Q: A phenylalanine caps one helix of this site, close to a second phenylalanine and a lysine. What protein is it, and what faces it?

A: The target is 6,7-dimethyl-8-ribityllumazine synthase, and the binder is a three-helix miniprotein of 64 residues. All structures and outcomes here are model predictions, not experimental measurements.

Q: Take the target sequence: MAKILILESIQNEYLASKILSSVNDILEENKFTIDTISVNEPFSLLCSASTSLELHDYDGVIILGTVFKDTPLENKLIYQEILRCFCDLSVHYALPVGFGMVLATDKEAAFSSIEKKARTAAHSCVDLIKFKNQFGLIANESFARYNN

And the starting binder: SEAEERLRRARRLADVVIPHMFKDADEDDEDANINSGLAVLSIAGSVGGSPSLLARARELLSRV

Predicted starting complex, target first:
């Protein structure tokens, strides 16, 4: 059974609960099991992902969060660096990644946008896992494990 | 080699299927572009890398 890791830094506990519930509904309807890690800062997403992926086998990762607390330039640099790092992980691990991060100028703009982005990320991750399974592209194990 | 030929066939299959699963870049839908780019990168990882898939991912992600 496919297992998905959700990493979130939405930075509002009530909203995070609502968004996670919406994403969980999508994933459970598609028969995925779910681990969730919540972090306080966007950059902590990277450390949590690295640690979790070394310790556990996941079929996909969904990244959810908001970036709004700094100057517009700093927010953009933070957002782009996070995206770049997850692009690297996607290639290196052949890992399905759903990306639901909001880059915004203020808290209200960020919080109004996160639900749509989160649902898009979840659907994209699910669709990719299904596609790779259909075409036999899921196996990202070492050659020795694959042949056992 | 047989392994290289299988990888080449997998890359061609992924290139044919990708347009049907993921829309072309849409100037008004950054979320779709980002997630399509990440999907293309994941597939490129599965096939052991592909210059055409990586170039497509770069095109999809270029507006971020």

How do they meet?

A: The binder's second helix lies along the target's L83, C87, V91, F99 and L128, while its first helix reaches those phenylalanines, F135 and F131. Edits always refer to the binder, and each step is compared with the baseline, the best design so far.

Q: What does D31V+N35L+L41M do? D31 forms a salt bridge with the target's K117, N35 hydrogen-bonds to its F99 backbone, and L41 rests on its C87 and V91.

A: Predicted affinity is far lower, and no reliable complex emerges. Replacing polar anchors with hydrocarbon may be responsible, but the edits cannot be separated.

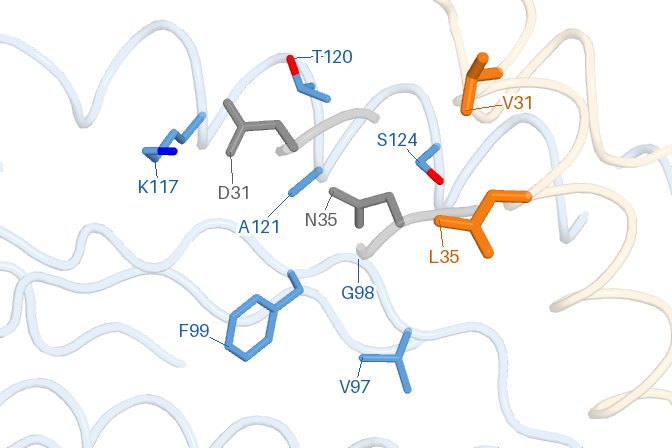
N35L and D31V, overlaid on the earlier pose near the target's F99, K117 and S124, with old side chains gray, new ones orange and target residues blue. The close-ups each come from a single predicted structure, whose polar contacts are dashed; a bond that most other predictions lack is treated as absent in the text.

Q: And L41T+G45E, where G45 only grazes the target's V91 and A94?

A: The pair is expected to reduce affinity sharply, leaving the binding mode uncertain. Threonine offers less hydrophobic surface, and glutamate may crowd a nonpolar spot.

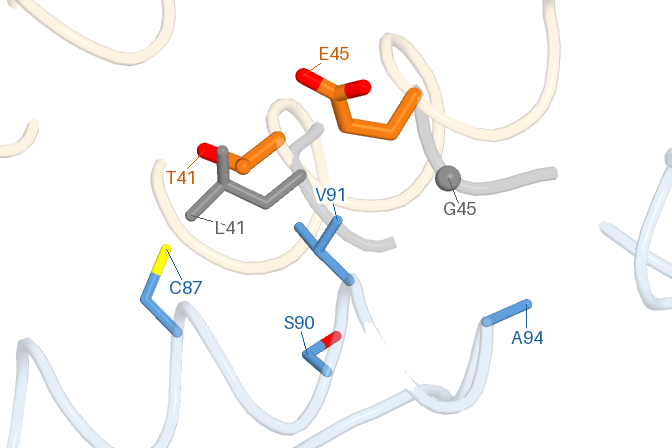
L41T and G45E beside the target's C87, V91 and A94.

Q: L61, in the third helix, just brushes the target's C87. What about L61Y?

A: Predicted affinity is essentially unchanged, so leucine stays. The ring settles against C87, but contacts elsewhere both come and go, perhaps cancelling any benefit.

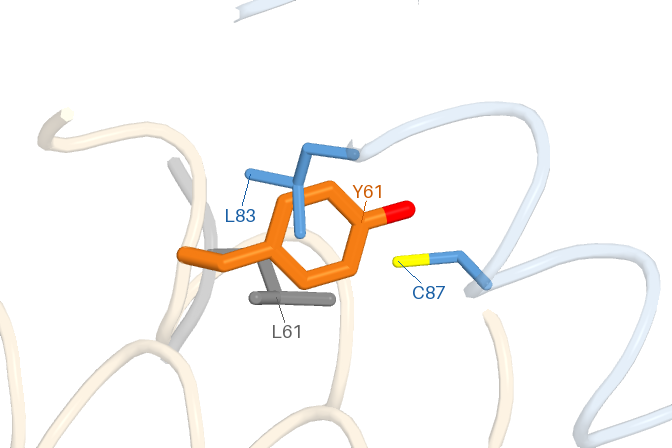
L61Y near the target's L83 and C87.

Q: What if L41Y alone replaces the leucine over C87 and V91?

A: This is expected to enhance affinity, and it becomes the baseline. Y41 keeps that packing and hydrogen-bonds to the target's R84, so a large ring with a polar tip seems to suit the spot. The binder's R6 also reaches the target's L137.

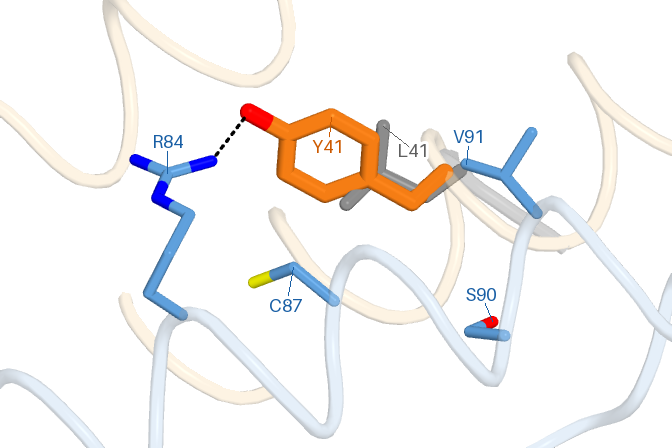
L41Y with the target's R84, C87 and V91.

Q: How does N35T+L38F+L54V fare? Besides N35's backbone bond, it involves L38, nestled among the target's C87, V97 and F99, and L54, on its V91.

A: Predicted affinity is much lower, with no dependable pose. Phenylalanine may overfill L38's place, though either shortened side chain could also matter.

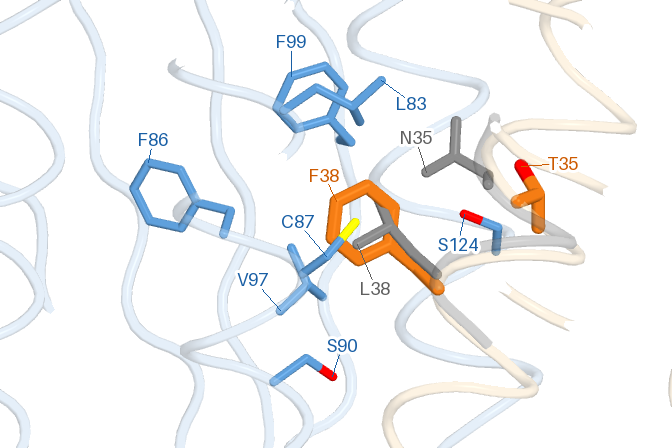
L38F and N35T among the target's C87, V97, F99 and S124.

Q: R12, in the first helix, leans on the target's F135. What follows from R12E?

A: The edit is expected to reduce affinity. E12 has no lasting contact, and the binder's R6 lets go of L137. Arginine's length and positive charge plausibly suit an aromatic neighbor better.

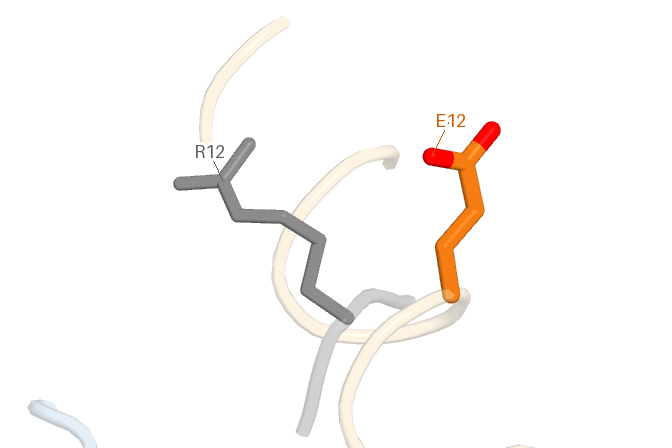
R12E, with the old binder overlaid on the new pose and no target residue near enough to draw.

Q: M21 has no stable contact in this baseline. What does M21F do?

A: Predicted affinity comes out far lower. F21 gains the target's L128 and F131, yet the binder's R6 and R9 lose their packing on L137. The ring may shift the first helix, trading one end's grip for the other's.

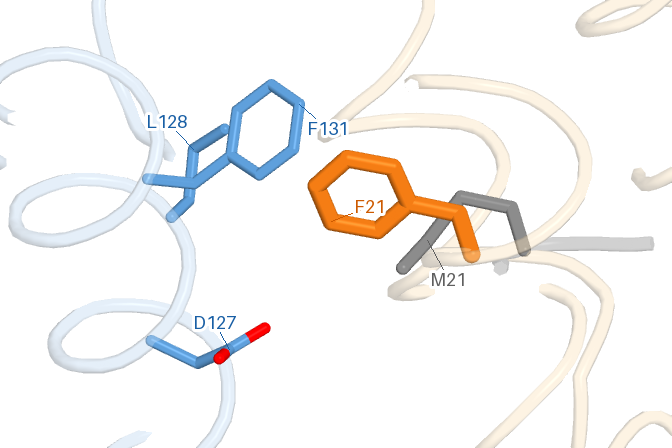
M21F by the target's D127, L128 and F131.

Q: Consider R12F+I34A+L38I. R12 touches the target's F135, I34 its L83 and F99, and L38 its C87, V97 and F99.

A: A large reduction in affinity is expected, and the binder cannot be placed with confidence. Trimming I34 and reshaping L38 could spoil the central packing, but neither is isolated.

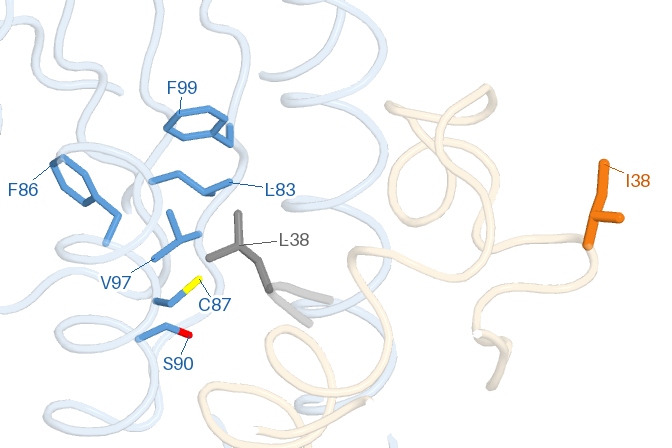
L38I, overlaid on the earlier pose amid the target's C87, V97 and F99.

Q: What about R12E+M21F together, changing the arginine on F135 and the unengaged methionine?

A: Again predicted affinity is far lower. E12 does touch F135 here, and F21 meets the target's S124, L128 and F131, but the binder's R6 and R9 lose hydrogen bonds to the L137 and G136 backbone. Mere contact with F135 seems insufficient.

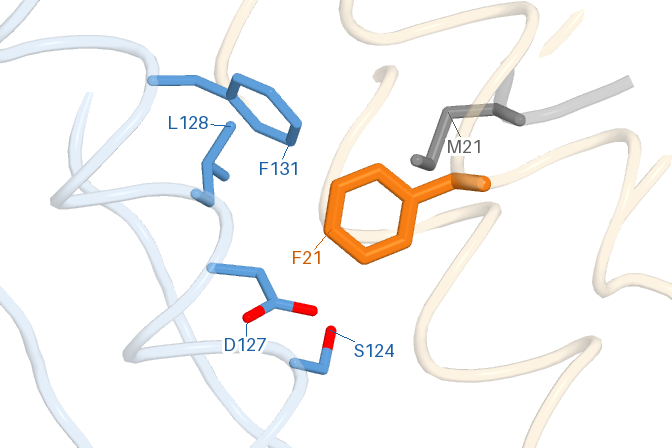
M21F facing the target's S124, L128 and F131.

Q: R6 lies against the target's L137 and hydrogen-bonds to its backbone. How does R6I turn out?

A: It is expected to reduce affinity greatly. I6 makes no persistent contact, and the binder's R9 loses its bond to G136. Isoleucine's side chain cannot donate a hydrogen bond, which probably loosens this end.

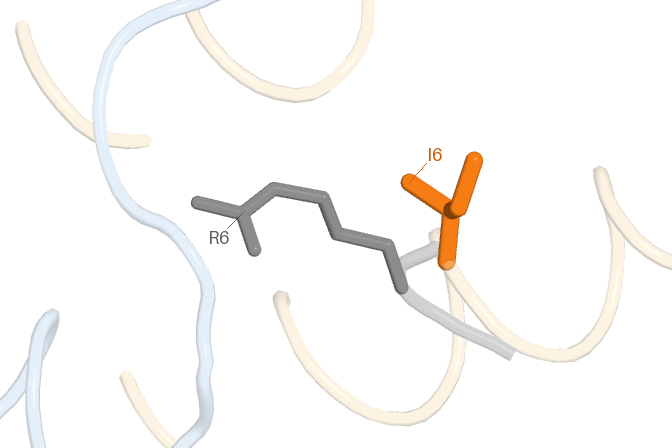
R6I, with the old binder overlaid on the new pose and no target residue within drawing range.

Q: And A39S+Y41L? A39 skims the target's L128, while Y41 spans its R84, C87 and V91.

A: Predicted affinity is much lower, without a credible pose. This variant is simply the starting binder plus A39S, so serine looks responsible for the lost pose, perhaps by placing a hydroxyl against L128.

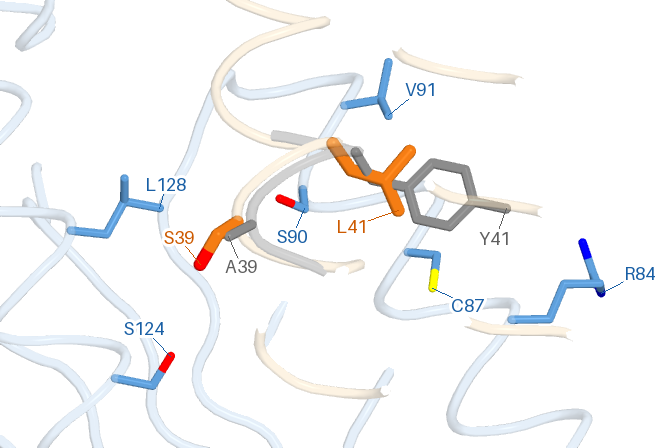
Y41L and A39S near the target's R84, C87, V91 and L128.

Q: In R9I+S42H, R9 contacts the target's G136 and L137, and S42 hydrogen-bonds with its S90 and L95. What happens?

A: Predicted affinity is higher, and both edits enter the baseline. I9 packs against the target's F135. H42 hydrogen-bonds to S90 and K132 and covers the A94 to P96 loop. Either the hydrophobic contact or the better-filled polar site could explain the gain.

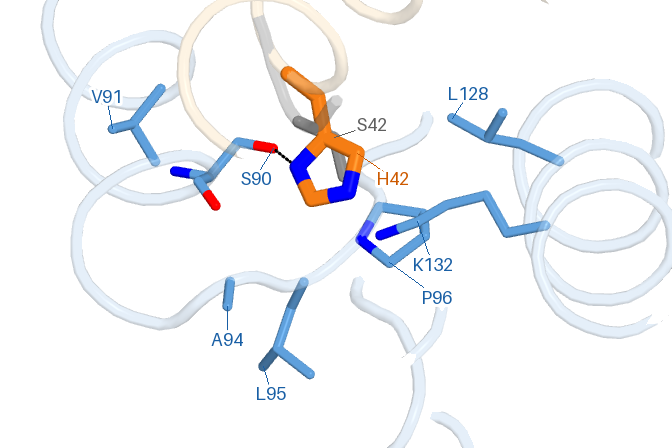
S42H among the target's S90, A94, L95, P96 and K132.

Q: What of R12I+A39E, at the positions beside the target's F135 and L128?

A: Together they are expected to reduce affinity steeply, and no trustworthy arrangement appears. A charge against L128 would echo the trouble with serine, although R12I may contribute.

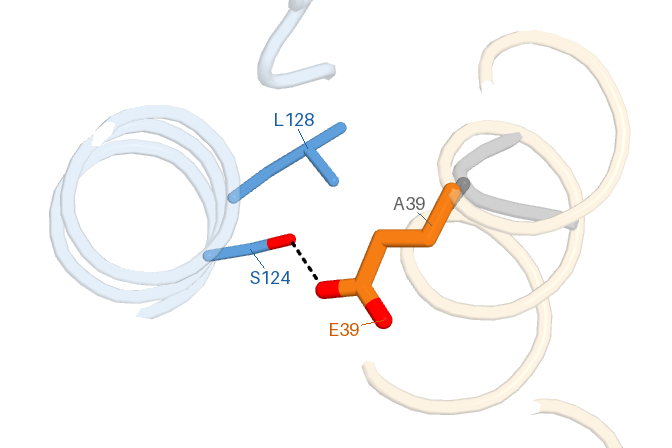
A39E next to the target's S124 and L128.

Q: How about M21F+F22Y+H42S? M21 now touches the target's S124, D127 and F131, F22 touches S124, and H42 sits between S90 and K132.

A: This combination is expected to enhance affinity and is carried forward. F21 rests on S124, Y22 has no consistent contact, and S42 hydrogen-bonds to S90 and K132. The binder's L13 and V16 gain packing on K132, F131 and F135, suggesting a better-seated first helix. No single edit earns the credit, but M21F's effect appears to depend on its surroundings.

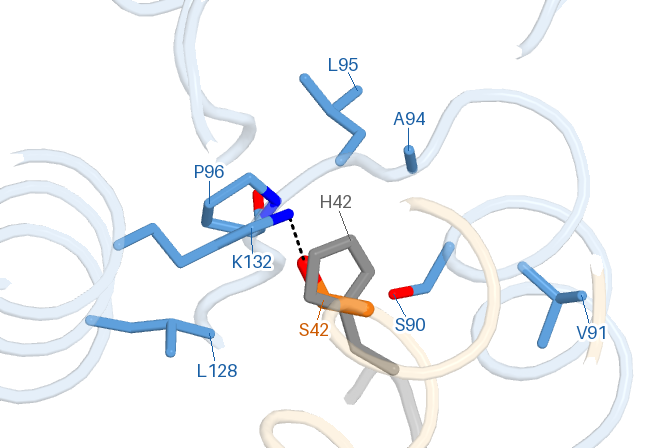
H42S with the target's S90, L95 and K132.

Q: For I9R+R11E+S46D, I9 lies on the target's F135 and L137, R11 is unengaged, and S46 hydrogen-bonds to K132. What results?

A: Predicted affinity is about level, and the baseline stands. R9 bonds to the F135 backbone, E11 stays free, and D46 forms a salt bridge with K132. Polar gains may simply offset the lost isoleucine packing.

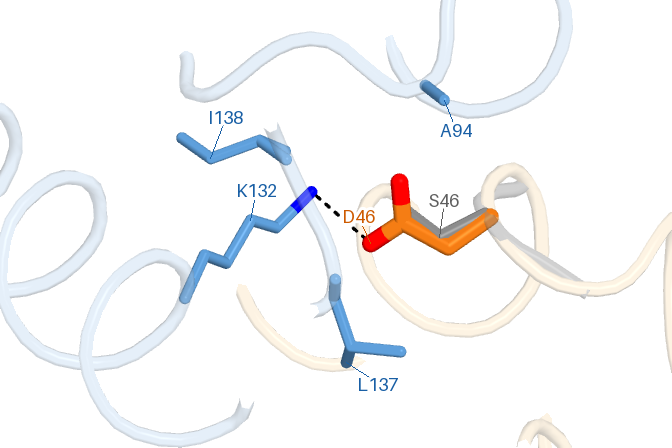
S46D near the target's K132 and L137.

Q: And A10G+F21W+N35I? A10 is marginally in touch with the target's L137, while F21 and N35 meet its S124, N35 through a hydrogen bond.

A: Predicted affinity is lower. G10 remains marginal and W21 adds the target's D127, but I35 touches S124 without bonding, and the binder's E30 loses a salt bridge with K117. Those polar losses, or glycine destabilizing the helix, may be the cause.

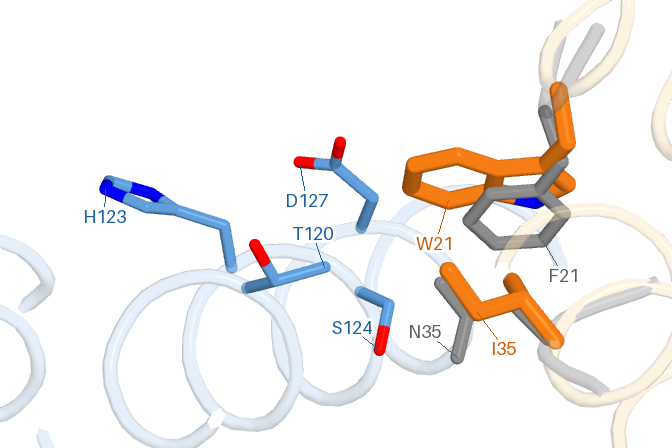
F21W and N35I beside the target's S124 and D127.

Q: What does R12E+P19D+Y41L do, with R12 on the target's F135, P19 out of contact and Y41 on C87 and V91?

A: A major reduction in affinity is expected. L41 keeps both partners, but E12 and D19 hold nothing, and the binder's I9 leaves F135. This fits the earlier preferences for R12 and Y41, though P19D's share is unknown.

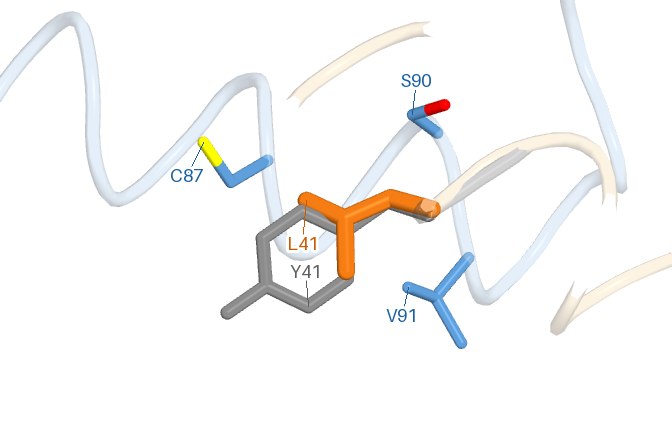
Y41L over the target's C87, S90 and V91.

Q: V17 sits against the target's L128 and F131. What about V17I?

A: Predicted affinity is far lower. I17 retains only F131, and the binder's V16, E30 and N35 lose their packing on F135, salt bridge with K117 and hydrogen bond to S124, respectively. One extra carbon probably disturbs a snug fit.

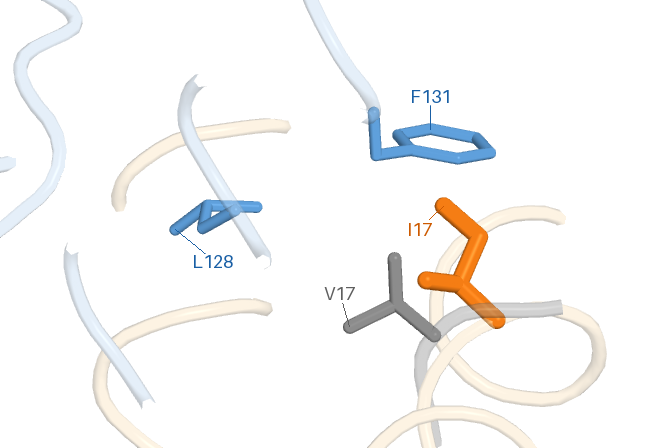
V17I against the target's L128 and F131.

Q: Which design is best overall?

A: The one from the M21F+F22Y+H42S step, which differs from the start by R9I+M21F+F22Y+L41Y. Its predicted affinity is far higher than the starting binder's, and its modelled interface is confident, although Y41's bond to R84 does not persist.

Its sequence is: SEAEERLRIARRLADVVIPHFYKDADEDDEDANINSGLAVYSIAGSVGGSPSLLARARELLSRV

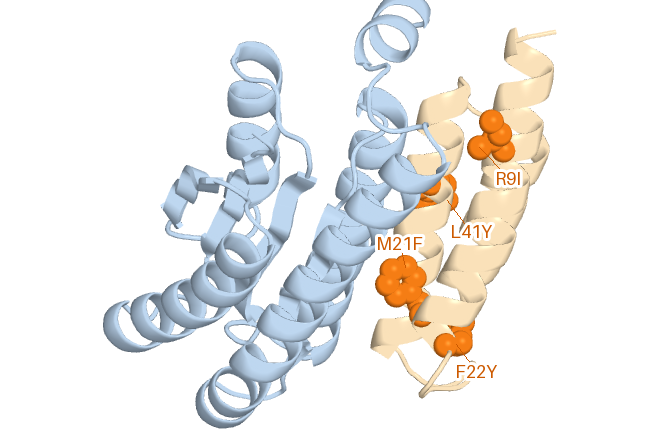
The final complex, with the target pale blue, the binder pale orange and side chains that differ from the start as orange spheres.

Q: So what does this target want from a binder?

A: The predictions favor a hydrophobic second helix, with the binder's I34 and L38 on the target's L83, C87, V97 and F99, tyrosine at 41 over C87 and V91, and a small nonpolar A39 beside L128. In the first helix, they favor I9, R12, L13 and V16 around the target's F131 and F135, with valine at 17.

Polar binder residues border that core: E30 and D31 pair with the target's K117, H20 with D127, N35 with S124, and S42 and S46 with K132. Positions 9, 42, 46 and 61 appear to allow alternatives.

The predictions disfavor glutamate at 12, isoleucine at 17, polar groups at 39, and isoleucine at 6 where arginine holds L137. Changing 34, 35 or 38 also looks risky, though that evidence comes only from combined edits.